# Designing a minibinder against ribosome-binding factor A

How can a small helical protein hold a surface that mixes oily side chains, charged groups and exposed backbone? The site on bacterial ribosome-binding factor A poses this problem across helices, strands and loops. Covering a hydrophobic group can pay, but covering a polar one takes away its water and usually calls for a replacement partner.

Target sequence: MANTLRVEKITAEILRALSEILRTEVHDLRVAEHFGSITRVDLTRDLRHATVYISVFGDQESQKAFMDGLASARGFIRSELGRRVRLRHIPDLHFKLDLSLEKGAQVISLIENLRSQGQL

Starting design, an 88-residue minibinder: SIVREKMQEVLDEFEKLIKKAENPVAFEVLLEPIRIAFKSGKVPQKYLVKGIGTLAAMMLQEEPQLVTLELLRYIADLRDAHEEAERQ

Structure prediction before any mutation:
Amino acid sequence: MANTLRVEKITAEILRALSEILRTEVHDLRVAEHFGSITRVDLTRDLRHATVYISVFGDQESQKAFMDGLASARGFIRSELGRRVRLRHIPDLHFKLDLSLEKGAQVISLIENLRSQGQL
Amino acid sequence: SIVREKMQEVLDEFEKLIKKAENPVAFEVLLEPIRIAFKSGKVPQKYLVKGIGTLAAMMLQEEPQLVTLELLRYIADLRDAHEEAERQ
Repeated sequence: MANTLRVEKITAEILRALSEILRTEVHDLRVAEHFGSITRVDLTRDLRHATVYISVFGDQESQKAFMDGLASARGFIRSELGRRVRLRHIPDLHFKLDLSLEKGAQVISLIENLRSQGQL
Repeated sequence: SIVREKMQEVLDEFEKLIKKAENPVAFEVLLEPIRIAFKSGKVPQKYLVKGIGTLAAMMLQEEPQLVTLELLRYIADLRDAHEEAERQ
């Protein structure tokens, strides 16, 4: 089991590499013709599994297409990750749609509170 | 358009703030796709506005010191412009 600091460092490397791979190397049209981003990567302490949270700029049809394309390209993406990050074992990738829309609501609430206080 | 001008201003402010971040990569991975989607012209603006909200919320959670009144004013102006455009 890796310690917390090592897991955080590897997680950051994976996040950077996957973001670049998604942007530049995945040519499946379901991914390439839609717009999405990685919002977070959770890596297990044994370094064997990475959950990759995805936000897609579009409706549910766009979200499904993007996620289906990622699932289809998972093996390729994992292989590309292995070329870019020096790991003894490349983690299995698990793509999940990020449903944290309430985080945006927190910012909206903050803006409304500041406006009611005359600060905006 | 007004919304596109306000969107550009918000994106530029995020870029400036992210350079000051303790962990810039965590925010750059969200900003870059939003900017690409914006420049494409293919993404309805309501989803770009939602993406801005997500980035701001993540910043508030992870490095709240970056969420300045100036940033919030830019986001509020964008939100106002978007709501006005939706009424028309």

Nothing here is measured in a laboratory: every structure is predicted, and every effect is judged from the computed interface. Each mutant is made from the working design, the best so far, and compared with it.

## Mutant 1: E32->Y

What happens when an aromatic ring replaces a glutamate in binder helix 2? E32->Y ranks about the same and is not kept. The glutamate only grazes target R23, and the tyrosine finds no steady partner, so its larger surface seems to go unused.

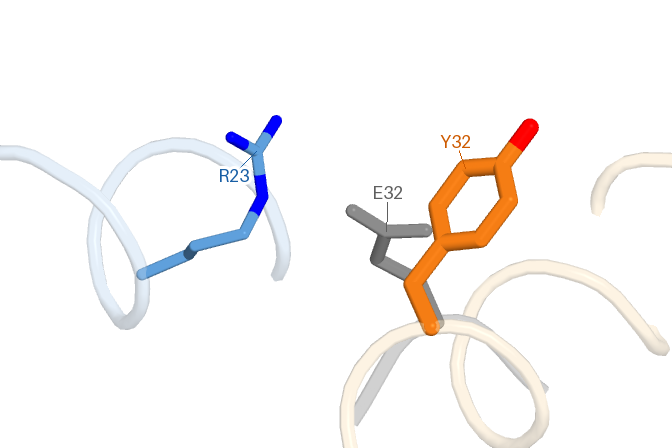
E32->Y beside target R23, with the old side chain gray, the new one orange and target residues blue. Only one of the repeated predictions is pictured each time, with dashes for its possible hydrogen bonds; the text goes by what most predictions agree on, which may be fewer bonds.

## Mutant 2: R73->T

How does shortening an arginine in binder helix 4 affect the design? The calculation has no real preference about R73->T, so arginine stays. It hydrogen-bonds to the backbone of target Q119 and rests against L120, whereas threonine just brushes L120. These contacts at the target's chain end apparently contribute little.

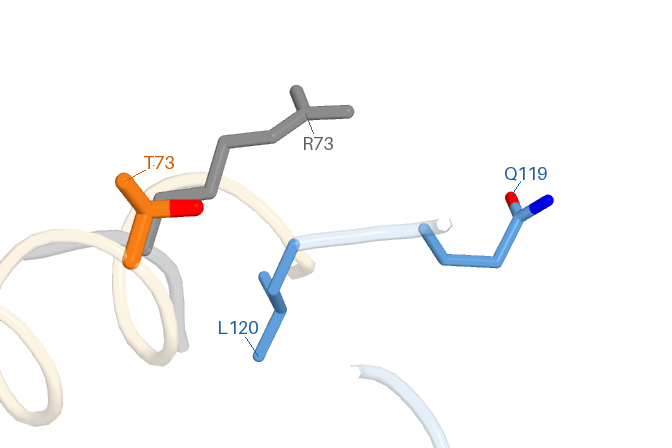
R73->T with target Q119 and L120.

## Mutant 3: R79->M

What if another helix 4 arginine becomes a neutral methionine? R79->M leaves the ranking essentially unchanged and is set aside. Arginine lies against target I108, with its positive charge close to target R115. Methionine removes that potential repulsion but makes only glancing contact with target I108 and I111, so a small gain and a small loss may cancel.

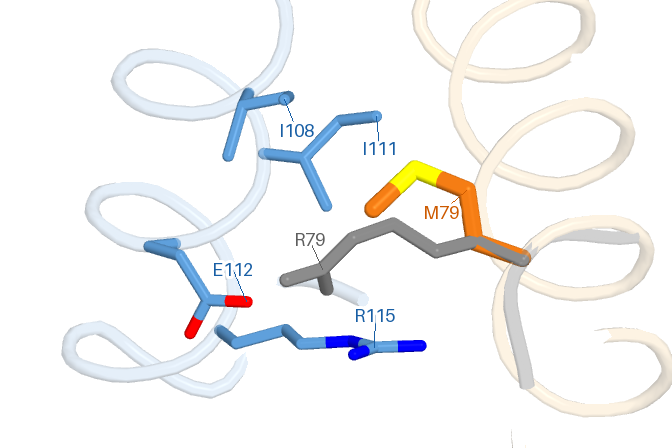
R79->M among target I108, I111, E112 and R115.

## Mutant 4: A57->Q

What does a longer, polar side chain do in binder helix 3? With A57->Q, the mutant is expected to be a much stronger binder, and it becomes the working design.

Alanine simply touches target K103. Glutamine lies along target L101, G104 and Q106, hydrogen-bonding to the backbone of Q106 and V107 and to the Q106 side chain. Its amide can both donate and accept hydrogen bonds, which probably suits the backbone groups left available where a target loop turns into a helix. Other contacts shift too: binder V29 gains a backbone hydrogen bond to target S37, and binder I34 moves from target F57 to F35.

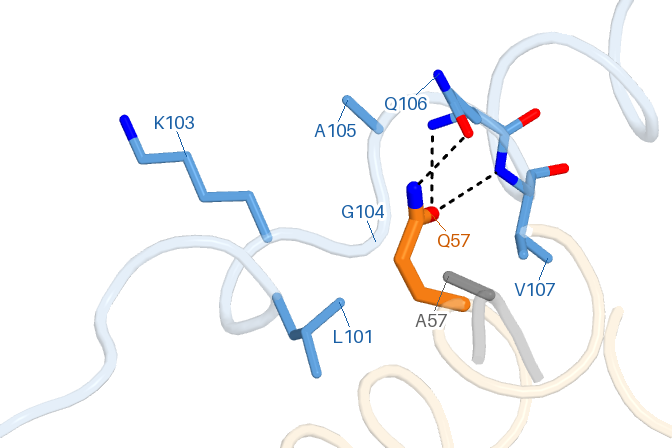
A57->Q with target L101, K103, G104, A105, Q106 and V107.

## Mutant 5: R79->M

How does the same methionine fare now that the binder carries Q57? This time R79->M ranks far worse and is discarded. Arginine sits against target I108 in the working design, but the mutant cannot be placed on the target with any confidence. The contacts do not explain the difference from mutant 3. A mutation that is neutral in one background evidently needs testing again in another.

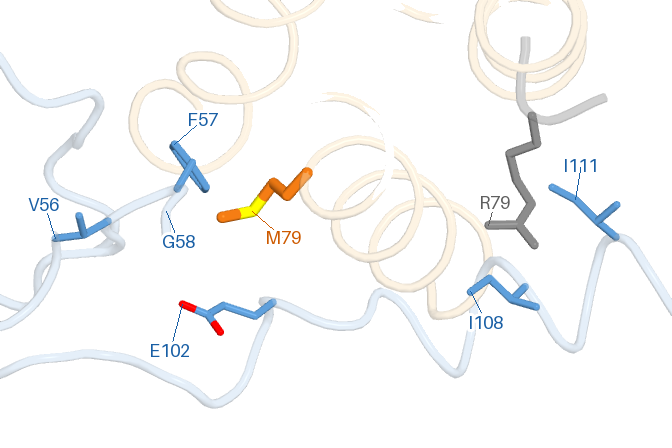
R79->M, with the mutant laid onto the earlier design's pose, and target V56, F57, G58, E102, I108 and I111.

## Mutant 6: V25->T/Y47->N/G53->L

What comes of changing one residue in binder helix 2 and two in helix 3 together? The calculation favors V25->T/Y47->N/G53->L, and all three mutations enter the working design.

Threonine, similar in shape to valine, keeps the contacts with target L15 and R16, adds A12, and forms a hydrogen bond to R16. At binder position 47, tyrosine lies against target F57 and G58, while asparagine touches F57 and hydrogen-bonds to its backbone. At position 53, glycine skims target G104, and leucine lightly skims the stretch from L101 to G104. Binder V29 meanwhile loses its bond to target S37. The new hydrogen bonds could explain the gain, as could leucine's greater helix propensity, but no single mutation can be credited.

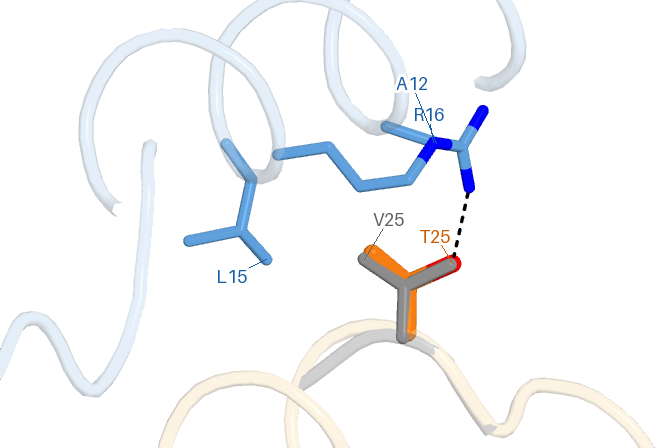
V25->T with target A12, L15 and R16.

## Mutant 7: I36->T

What follows when an isoleucine in binder helix 2 becomes smaller and more polar? I36->T ranks level with the working design, which keeps isoleucine. That residue leans on target R23, while threonine has no lasting contact. As in mutant 1, touching R23 seems to matter little.

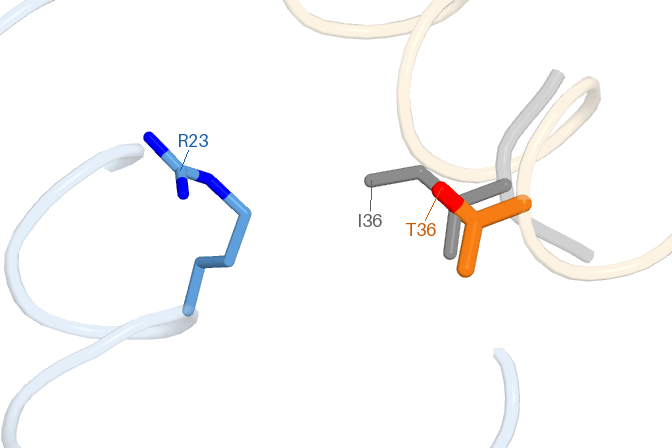
I36->T beside target R23.

## Mutant 8: N47->V

How does valine compare with the new asparagine in binder helix 3? N47->V is expected to be a weaker binder, so asparagine remains. Valine touches both target F35 and F57 but cannot make asparagine's hydrogen bond to the F57 backbone, and binder L48 loses contact with F35. Even a new salt bridge from binder E28 to target R16 does not compensate. A small polar group seems to suit this position better than a branched hydrocarbon.

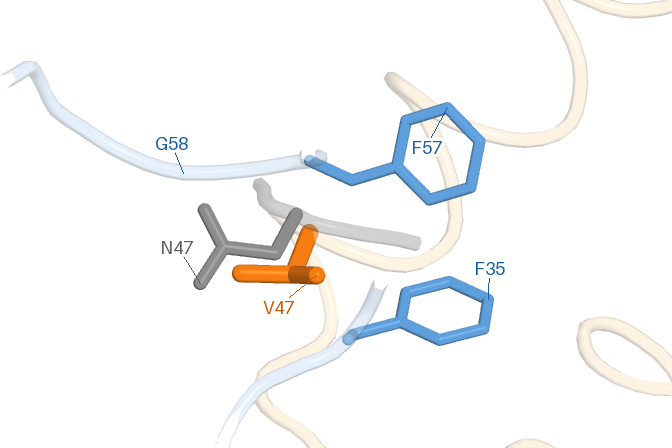
N47->V with target F35, F57 and G58.

## Mutant 9: V29->D

What is the effect of a negative charge in place of a valine in binder helix 2? V29->D is strongly disfavored by the calculation and is dropped. Both side chains sit against target L15 and S19, and the mutant even regains the backbone hydrogen bond to target S37. However, aspartate presses a carboxylate against a leucine without forming a salt bridge, and the likely cost is the water it must shed. Binder T25 also loses touch with target L15.

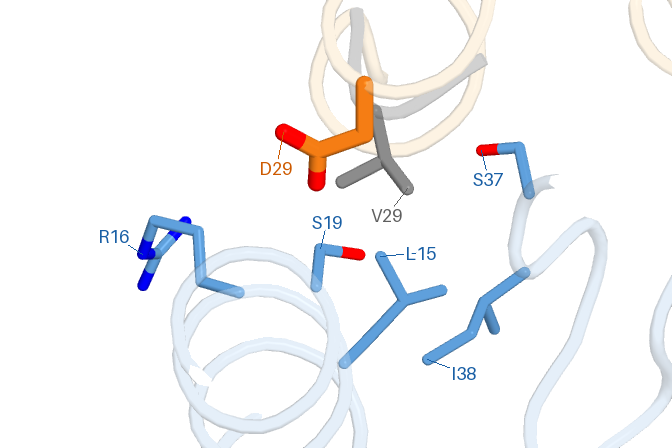
V29->D among target L15, R16, S19, S37 and I38.

## Mutant 10: G51->A

What difference does one methyl group make in binder helix 3? G51->A ranks far worse, and glycine is retained. Glycine scarcely reaches target F57, whereas alanine meets both F35 and F57. Binder V43 and P44 now touch target E33, while binder T25 loses its contacts with target L15 and R16, including the hydrogen bond. The methyl probably acts as a wedge, shifting the binder so that a local contact is gained at the expense of distant ones.

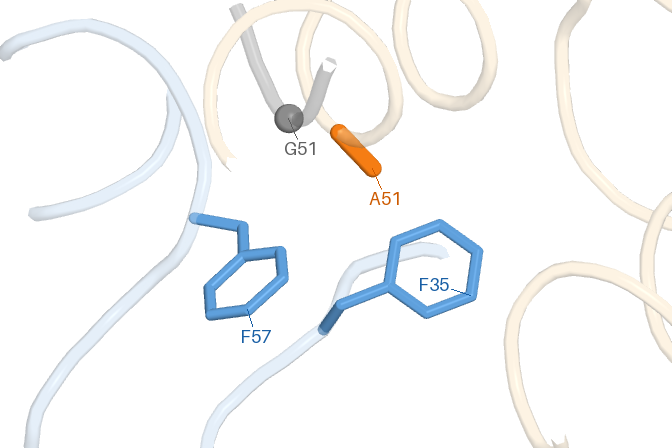
G51->A beside target F35 and F57.

## Mutant 11: R73->E

What does reversing a charge in binder helix 4 do? R73->E ranks neither better nor worse to any clear degree and is not adopted. Glutamate keeps the contact with target L120 but gives up the hydrogen bond to the Q119 backbone. Together with mutant 2, this suggests that neither the bond nor the positive charge is needed.

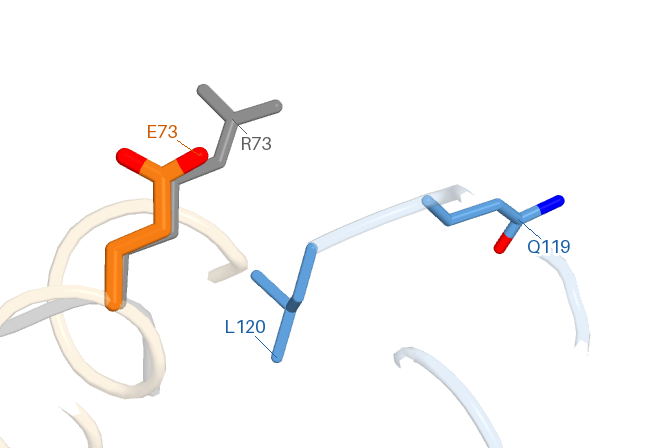
R73->E with target Q119 and L120.

## Mutant 12: L30->I

Does the branching of a side chain in binder helix 2 matter? With L30->I, predicted binding is much the same, so leucine stays. Leucine touches target F57, and isoleucine touches target T39 instead. One nonpolar contact appears to substitute for the other.

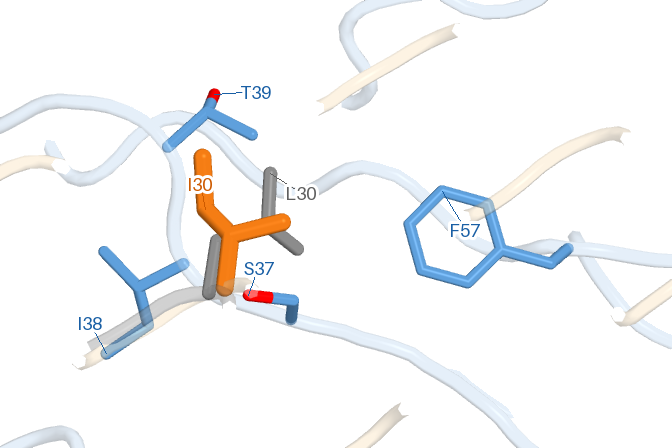
L30->I among target S37, I38, T39 and F57.

## Mutant 13: D80->N

What happens when an aspartate in binder helix 4 becomes its neutral amide? The calculation is indifferent to D80->N, and the working design stands. The salt bridge to target R115 becomes a hydrogen bond, and binder R79 now lies near that same positive charge. The charge pairing appears dispensable, although asparagine might be standing in for it.

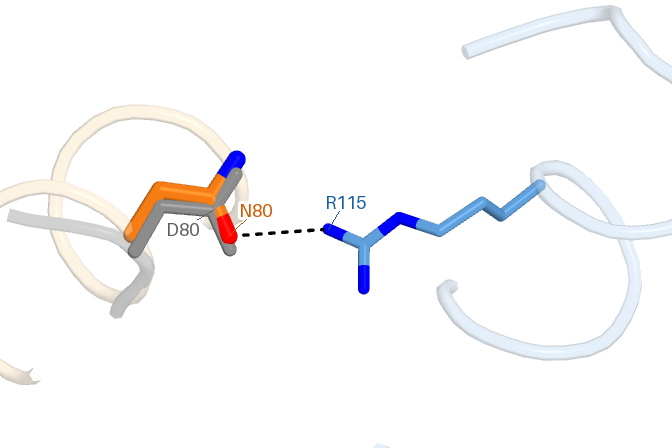
D80->N beside target R115.

## Mutant 14: D80->Q

And what about a longer amide at the same position? D80->Q also ranks about even and is not carried forward. Glutamine hardly reaches target R115, so neither a salt bridge nor a hydrogen bond seems necessary here. Exposed ion pairs often add little because water solvates both partners well, though gains elsewhere, such as binder M58 meeting target L101, could mask a small loss.

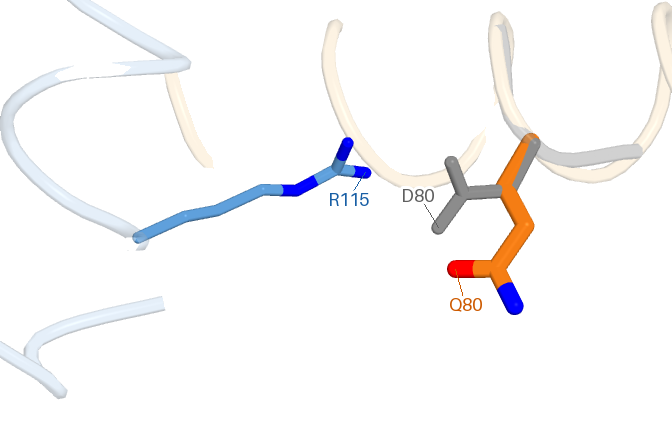
D80->Q beside target R115.

## Mutant 15: K50->E

How does the design respond to a charge reversal in binder helix 3? K50->E ranks better and becomes the working design.

Lysine lies against target F57 and hydrogen-bonds to the G58 backbone. Glutamate gives up that bond, keeps F57 and reaches target K103. A negative charge plausibly suits this lysine neighbor, although no salt bridge is seen. Binder helix 2 also gains contacts with a target strand: V29 bonds through its backbone to S37 and touches I38, and P33 meets S37. Binder Q57 loses its bond to the side chain of target Q106, which suggests that this bond is not essential.

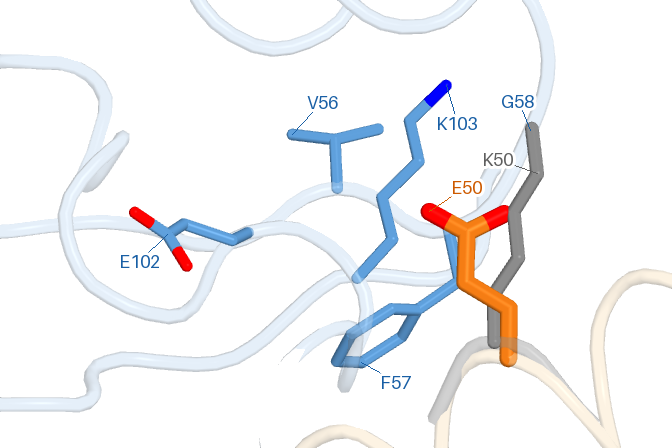
K50->E with target V56, F57, G58, E102 and K103.

## Mutant 16: I34->H

What does histidine do in place of an isoleucine in binder helix 2? The I34->H mutant is expected to be a much weaker binder and is rejected. Both residues touch target F35, but with histidine, binder V29 loses target S37 and I38, and binder T25 loses target L15. The flat, polar ring probably fits less well than isoleucine and unsettles the helix against the target.

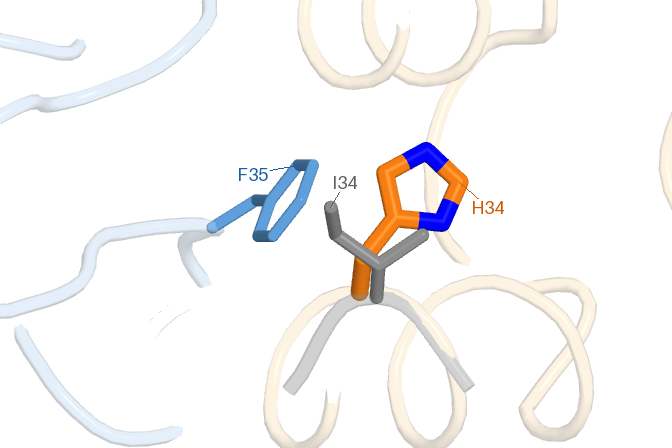
I34->H beside target F35.

## Mutant 17: L72->M

How does a more flexible hydrophobic residue fare in binder helix 4? L72->M makes no appreciable difference to the ranking, and leucine is kept. Methionine preserves the contacts with target L110 and I111 and adds L114, but binder I75 loses target I111. The packing seems to be redistributed with no net benefit.

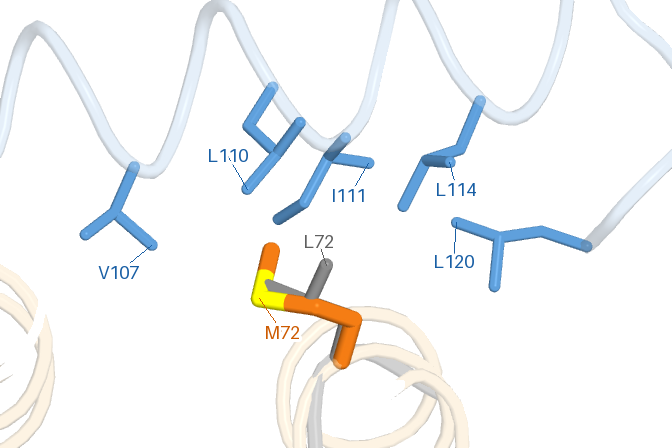
L72->M among target V107, L110, I111, L114 and L120.

## What this target wants from a binder

The best design overall is mutant 15, carrying V25->T/Y47->N/K50->E/G53->L/A57->Q. It ranks far better than the starting design, and its interface is predicted with confidence.

Final sequence: SIVREKMQEVLDEFEKLIKKAENPTAFEVLLEPIRIAFKSGKVPQKNLVEGILTLAQMMLQEEPQLVTLELLRYIADLRDAHEEAERQ

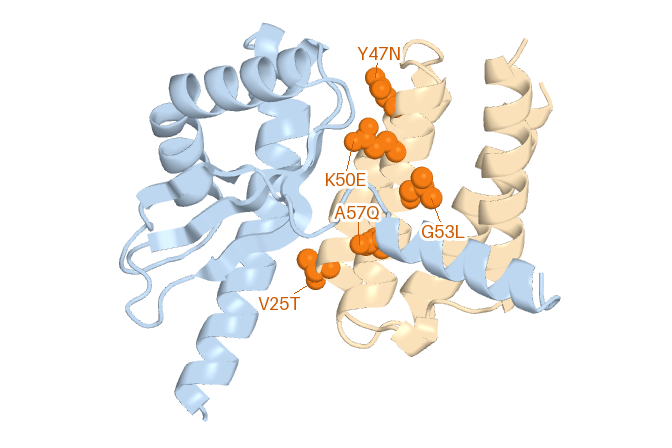
The whole final complex, with the target pale blue, the binder pale orange and the side chains that differ from the start as orange spheres.

The predictions favor a binder that combines snug nonpolar packing with hydrogen bonds to the target's backbone. The clearest case is glutamine at binder position 57, which in the final model bonds to the backbone of target L101, A105, Q106 and V107. Near target F57, the calculation prefers glutamate to lysine at binder position 50 and asparagine to valine at 47, although the asparagine's hydrogen bond is absent from the final model. Binder T25 and L53 are supported only as part of a combined change.

Hydrophobic side chains are favored at binder position 29, against target L15, and at 34, against target F35, while position 51 appears to need the room that glycine leaves. Binder L69, L72, I75 and A76 cover the target's L110, I111 and L114, and methionine serves about as well at 72. The changes tried at binder positions 30, 32, 36, 73 and 80 make little difference.

The predictions argue against a carboxylate at binder position 29, a polar ring at 34, even a methyl at 51 and, once Q57 is present, methionine in place of R79. They favor a new contact only when the rest of the interface can stay seated.